The target was an HD-GYP domain-containing protein from unclassified Elusimicrobiota: MIDAKDSYTGDHAGRARQKARRLAEELRMPAQMIRYVEYAALLHDIGKIGIDGGILSKPGKLTTEEYDEIKKHPAIGYQILSPIHFLGPVAQMVLYHQEWFNGMGYPEGLKGEEIPLGARIVATIDAWDAMRSDRPYRKALGTDIAESELTKGAGRQFDPQVVQAFLKLETAGWPPLDK

The starting minibinder was: MSILEELDKDWNEYVDEELKKVTEENYQKKIGKAEKGLEYHKKVLKKAKGVSREIILKIFIKNMSKELEKLKKKFSQ

Folding the sequences together gives this model.
């Protein structure tokens, strides 16, 4: 069971899209790229279809082999998306959404601006949503703690420019989408 | 418009623009790639049946099928 909840049509998808659009706008991306970032936010986890559900739902510590399996989901997502040429830029963002700004991420260890900006945006939104959601092993973190974790991660896991823009929007309130 | 409806719209517009670039010299290659992509996604869907991500895979297959039919129709195949 990769995801039993409606991840594509519910409030979660709408909130992720809102953040993706507004964050990409704040970072002054061209309109077409903003649309791609919205799609990447929607699709970043699609590769989990290829991961054993027992591993994804395991409440305890994962073995090295289990971690290596989960690390395949960006590449699997890329495999699913790359035959869809319309989604080529999205497939790239999905492939690299687990890269860390300091080069300690995966699958290629890209550093800094080698990572597509859309992937850096998705990484920040994904981490925020994870921190702000209940998990099998942990209750949702409060806003202050989640903001502190993004700030601590700036320059390491996250792009500092993306974190700065994110926190600005979180403080001011995220403008609603027009629909 | 939901993000999925926007995906359908953007995809159709993209395909219509790409069809303008299809020529006698390249259409068989483009049909072949579209057929391989569609078959791959049908296999992925079989593995994903009954999970939430099934919805997005069905949308992918729907739009890839439409693209393939538009390609074939353009050259009367």
């Amino acid at each position: 069971m990769i995801d039993a909840k409606d991840s594509y049509t519910g409030d979660h998808a709408g909130r992720a899209r809102q953040k993706a659009r507004r964050l990409a706008e704040e970072l002054r991306m061209p309109a077409q790229m903003i649309r791609y970032v919205e799609y990447a936010a929607l699709l970043h986890d699609i590769g989990k279809i290829g991961i054993d559900g027992g591993i994804l739902s395991k409440p305890g510590k994962l073995t090295t082999e289990e971690y290596d399996e989960i690390k395949k989901h960006p590449a699997i997502g890329y495999q699913i998306l790359s035959p869809i040429h319309f989604l080529g830029p999205v497939a790239q963002m999905v492939l690299y959404h687990q890269e860390w700004f300091n080069g300690m991420g995966y699958p290629e260890g890209l550093k800094g601006e080698e990572i597509p900006l859309g992937a850096r945006i998705v990484a920040t939104i994904d981490a925020w949503d994870a921190m702000r959601s209940d998990r099998p092993y942990r209750k949702a973190l409060g806003t202050d703690i989640a903001e502190s974790e993004l700030t601590k991660g700036a320059g390491r896991q996250f792009d500092p420019q993306v974190v700065q823009a994110f926190l600005k929007l979180e403080t001011a309130g995220w403008p609603p989408l027009d629909k | 418009m939901s993000i999925l409806e926007e995906l359908d719209k953007d995809w159709n517009e993209y395909v219509d623009e790409e069809l303008k670039k299809v020529t006698e010299e390249n259409y068989q290659k483009k049909i072949g790639k579209a057929e391989k992509g569609l078959e791959y996604h049908k296999k992925v869907l079989k593995k994903a049946k009954g999970v939430s991500r099934e919805i997005i895979l069905k949308i992918f297959i729907k739009n890839m099928s439409k693209e393939l039919e538009k390609l074939k129709k353009k050259f009367s195949q």

The site on the target combined nonpolar helical residues (Leu42, Leu43, Ile46, Ile49, Ile80, Leu81), a loop from Pro83 to Leu87, and a more polar region around Arg17, Arg35, Glu38 and Tyr39. Three binder helices faced it. All structures and binding effects were computed rather than measured, and may be mistaken. Each mutant was built on and compared with the template, the best design up to that point.

## Mutant 1: I56F

In silico, the affinity of I56F was on par with the template's. In the binder's third helix, Ile56 had touched the target's Tyr8 and Leu43. Phenylalanine kept Leu43 and traded Tyr8 for Leu42 and Ile46, apparently an even exchange of nonpolar surface.

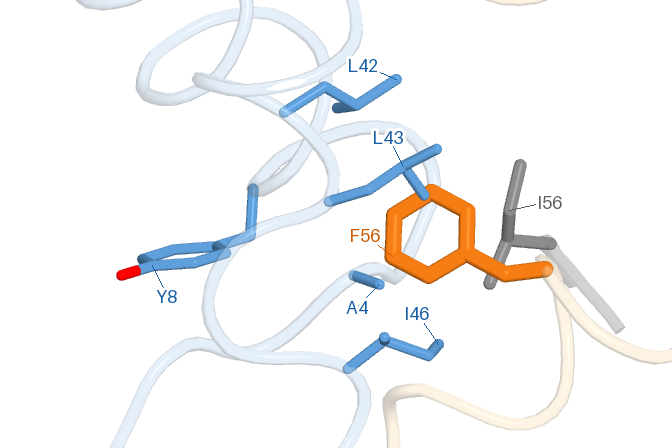
I56F near target Tyr8, Leu42, Leu43 and Ile46, with the old side chain gray, the new one orange and target residues blue. In every panel, a dashed line is a polar contact in that particular model; some don't hold up in repeat predictions, and the text doesn't count them.

## Mutant 2: L57F

The neighboring substitution L57F gave a binder predicted to be about as tight as the template. Leucine had rested on target Ile49, whereas the ring met Ile46 and Ile80. These isoleucines seemed to accept either hydrophobic partner.

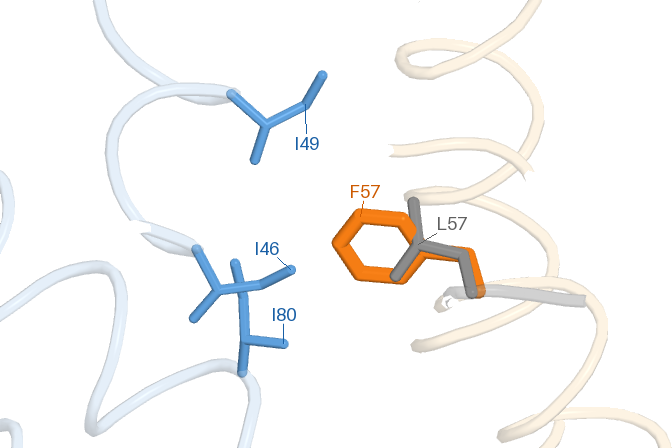
L57F with target Ile46, Ile49 and Ile80.

## Mutant 3: Y40R

When Y40R was introduced, predicted affinity fell. Tyr40, in the second helix, had lain against the target's Gln79 and Ile80, while arginine reached only Pro83. A flexible, charged chain was probably a poorer cover for Ile80 than a flat ring.

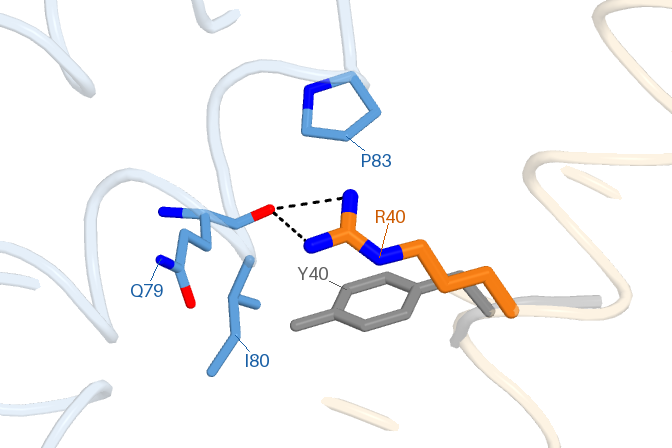
Y40R with target Gln79, Ile80 and Pro83.

## Mutant 4: F60M

Set against the template, F60M was a weaker binder in the model. Phe60, in the third helix, had sat among the target's Leu43, Leu81, Ile84 and Leu87. Methionine kept all but Leu87, suggesting that it filled this hydrophobic pocket less completely.

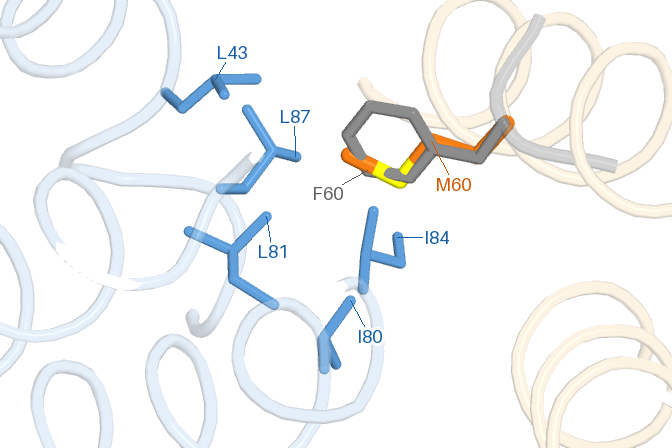
F60M with target Leu43, Leu81, Ile84 and Leu87.

## Mutant 5: F60W

F60W greatly weakened predicted binding. The larger indole added target Ile80 to phenylalanine's contacts but, like methionine, missed Leu87. The pocket therefore appeared to select for shape as well as hydrophobicity.

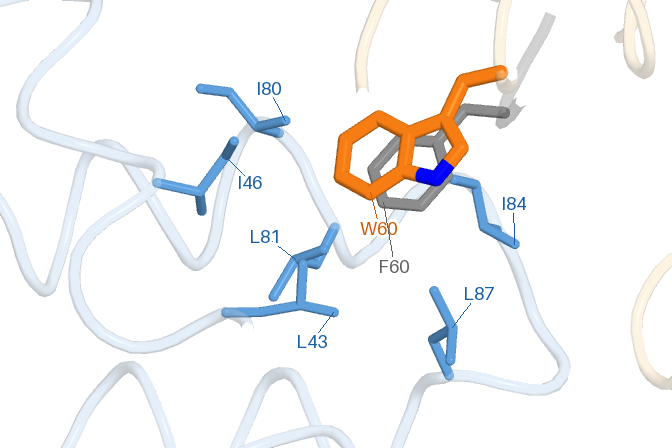
F60W with target Leu43, Ile80, Leu81, Ile84 and Leu87.

## Mutant 6: W11Y

The computed binding of W11Y was judged better than the template's. Both rings, projecting from the first helix, lay against the target's Ile84 and Phe86. Elsewhere, binder Leu7 shifted from Phe86 to Leu87, and binder Ser52 and Ile56 gained Tyr8 and Ile46 respectively, although some other contacts lapsed. The smaller ring may have let the helices settle more favorably. This mutant became the template.

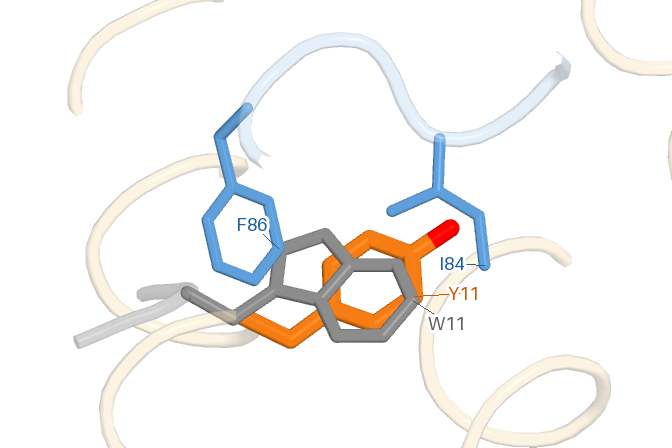
W11Y with target Ile84 and Phe86.

## Mutant 7: Y11Q

The calculated affinity of Y11Q declined relative to the new template. Glutamine still touched target Ile84 and Phe86, but its polar amide presumably complemented these nonpolar side chains less well than tyrosine's ring.

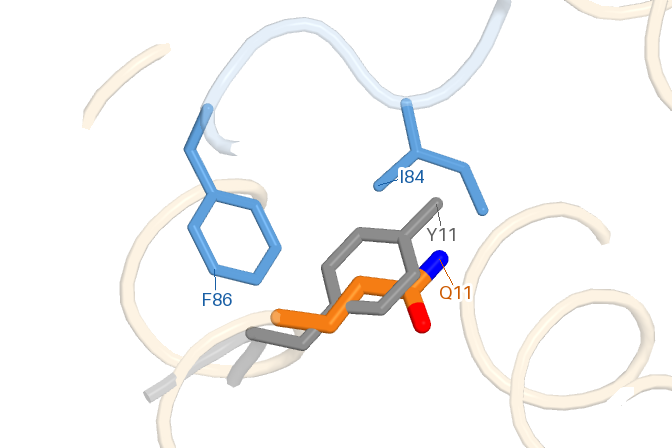
Y11Q with target Ile84 and Phe86.

## Mutant 8: Y14M

Y14M yielded a binder expected to hold the target about as tightly as the template did. One helical turn beyond Tyr11, methionine took over tyrosine's contact with target Phe86, so a ring seemed dispensable here.

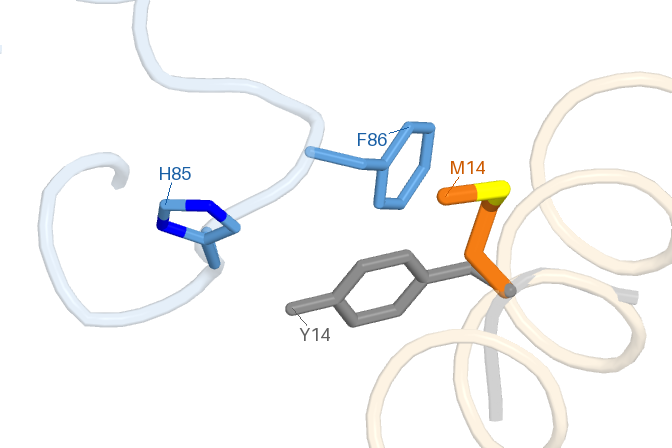
Y14M with target His85 and Phe86.

## Mutant 9: Y14L

With Y14L in place, predicted affinity dropped sharply. Leucine also touched target Phe86, so the direct contact did not explain the result. Unlike the methionine mutant, however, this one lost the packing of binder Leu7 on Leu87 and of binder Asp10 on Phe86. Leucine's branched shape may have unsettled the first helix against the loop.

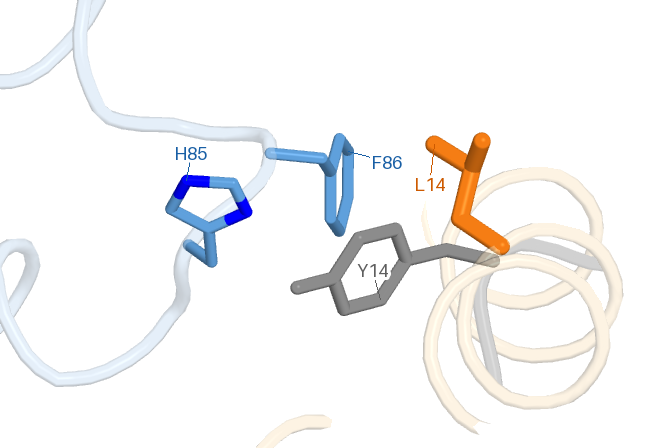
Y14L with target His85 and Phe86.

## Mutant 10: I3E

Compared with the template, I3E was modelled as a far weaker binder. Ile3, early in the first helix, had packed against the target's Arg17, Glu38, Tyr39 and Leu42. Glutamate touched Gly14, Arg17 and Leu42 without forming a salt bridge, and the backbone hydrogen bonds linking binder Glu6 and Leu7 with Tyr39 disappeared. Placing a charge in this snug spot near Glu38 was probably costly.

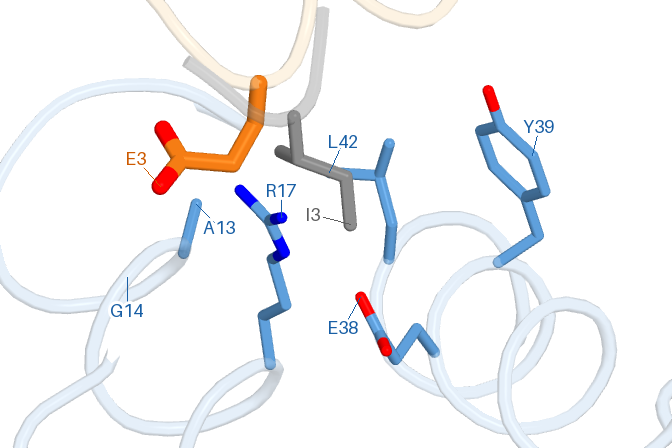
I3E with target Gly14, Arg17, Glu38, Tyr39 and Leu42.

## Mutant 11: Y11A

Y11A severely weakened computed binding. Alanine retained tyrosine's contact with target Phe86 but not with Ile84, and binder Ile56 and Met64 also lost packing. Together with tryptophan and glutamine, this suggested that the position needed a side chain reaching both loop residues, ideally a single aromatic ring.

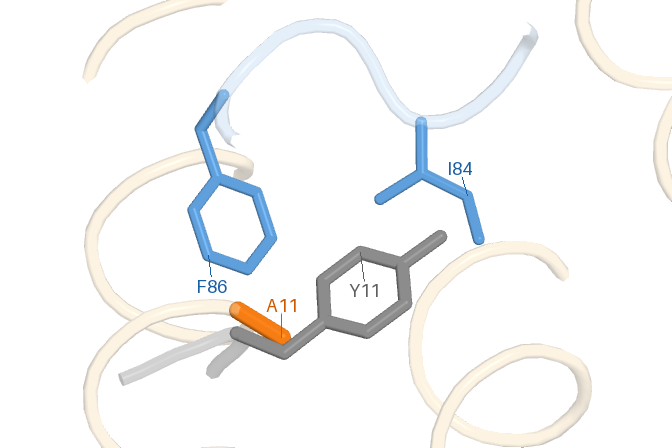
Y11A with target Ile84 and Phe86.

## Mutant 12: R53D

The predicted binding of R53D was rated above the template's. In the third helix, Arg53 had formed a salt bridge with the target's Asp3 and touched Tyr8 and Ile49. Aspartate kept only Ile49, so the contacts did not account for the gain. The substitution joined W11Y in the template.

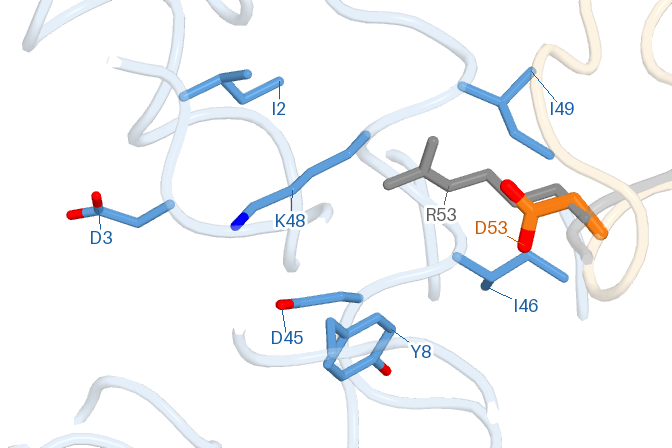
R53D with target Asp3, Tyr8 and Ile49.

## Mutant 13: L4F

In the calculations, L4F roughly matched the template's affinity. Leu4, in the first helix, had touched target Leu42, and phenylalanine added Thr9 and Ala13. There was apparently room for the ring but little reward for it.

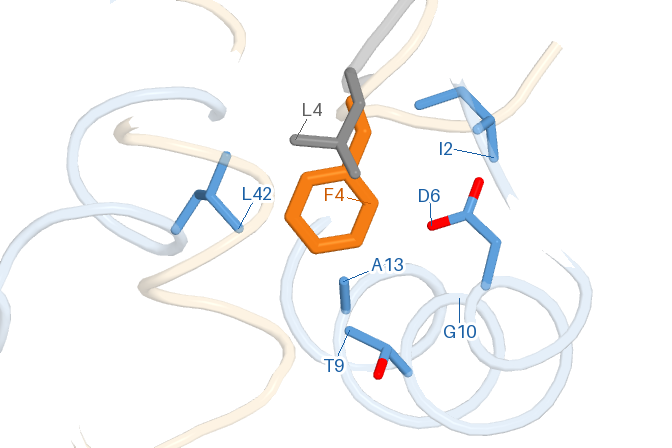
L4F with target Thr9, Ala13 and Leu42.

## Mutant 14: S2N

S2N produced a binder predicted to be about as tight as the template. Just ahead of the first helix, serine and asparagine each only grazed target Arg17, consistent with a peripheral position.

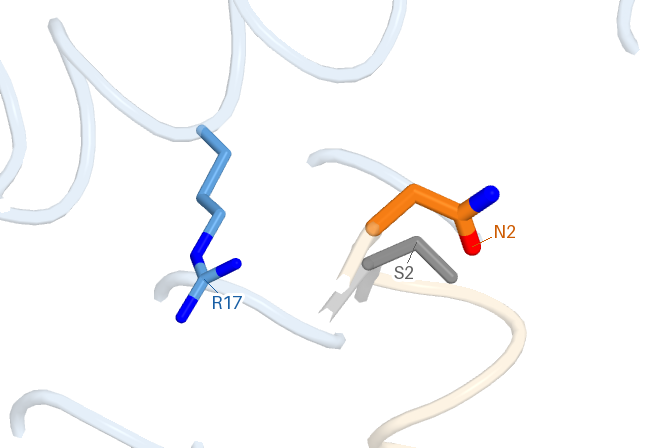
S2N with target Arg17.

## Mutant 15: D10M

On introducing D10M, modelled affinity fell steeply. Asp10, in the first helix, had made a salt bridge with the target's Arg35 and a hydrogen bond to Tyr39 while touching Phe86. Methionine packed against both aromatic residues but made neither polar bond, a loss that likely outweighed the nonpolar contact.

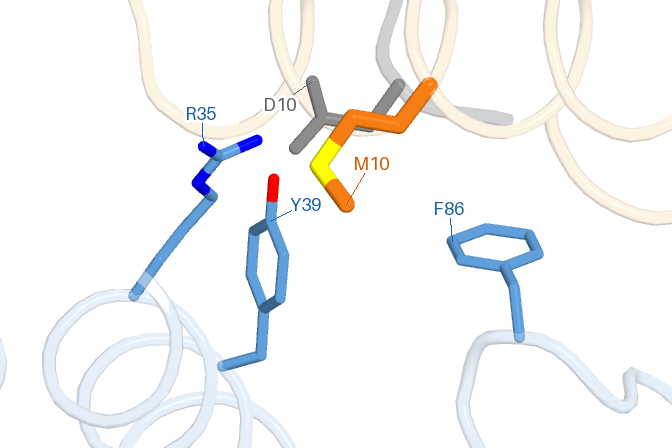
D10M with target Arg35, Tyr39 and Phe86.

## The final design and the target's preferences

The best design overall was W11Y/R53D, predicted to bind far better than the starting minibinder, with a confidently modelled interface: MSILEELDKDYNEYVDEELKKVTEENYQKKIGKAEKGLEYHKKVLKKAKGVSDEIILKIFIKNMSKELEKLKKKFSQ

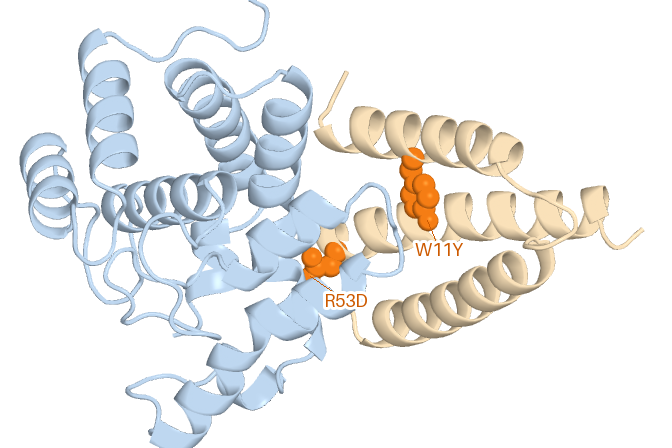
The final complex, with the target pale blue, the binder pale orange and the side chains that differ from the start as orange spheres.

The predictions favored well-fitted nonpolar side chains at the heart of this interface. Binder position 60 did best with phenylalanine among the target's Leu81, Ile84 and Leu87, position 11 with tyrosine against Ile84 and Phe86, position 40 with tyrosine over Ile80, and position 3 with isoleucine beside Tyr39 and Leu42. The polar region favored binder Asp10, paired with target Arg35 and Tyr39. Aspartate was also preferred to arginine at position 53, for reasons that remained unclear.

Binder positions 4, 56 and 57 tolerated phenylalanine, position 2 asparagine and position 14 methionine, all without clear gain. The models argued against charge in place of Ile3 or Tyr40, a small or polar replacement for Tyr11, leucine at 14, methionine or tryptophan at 60, and giving up the carboxylate at 10.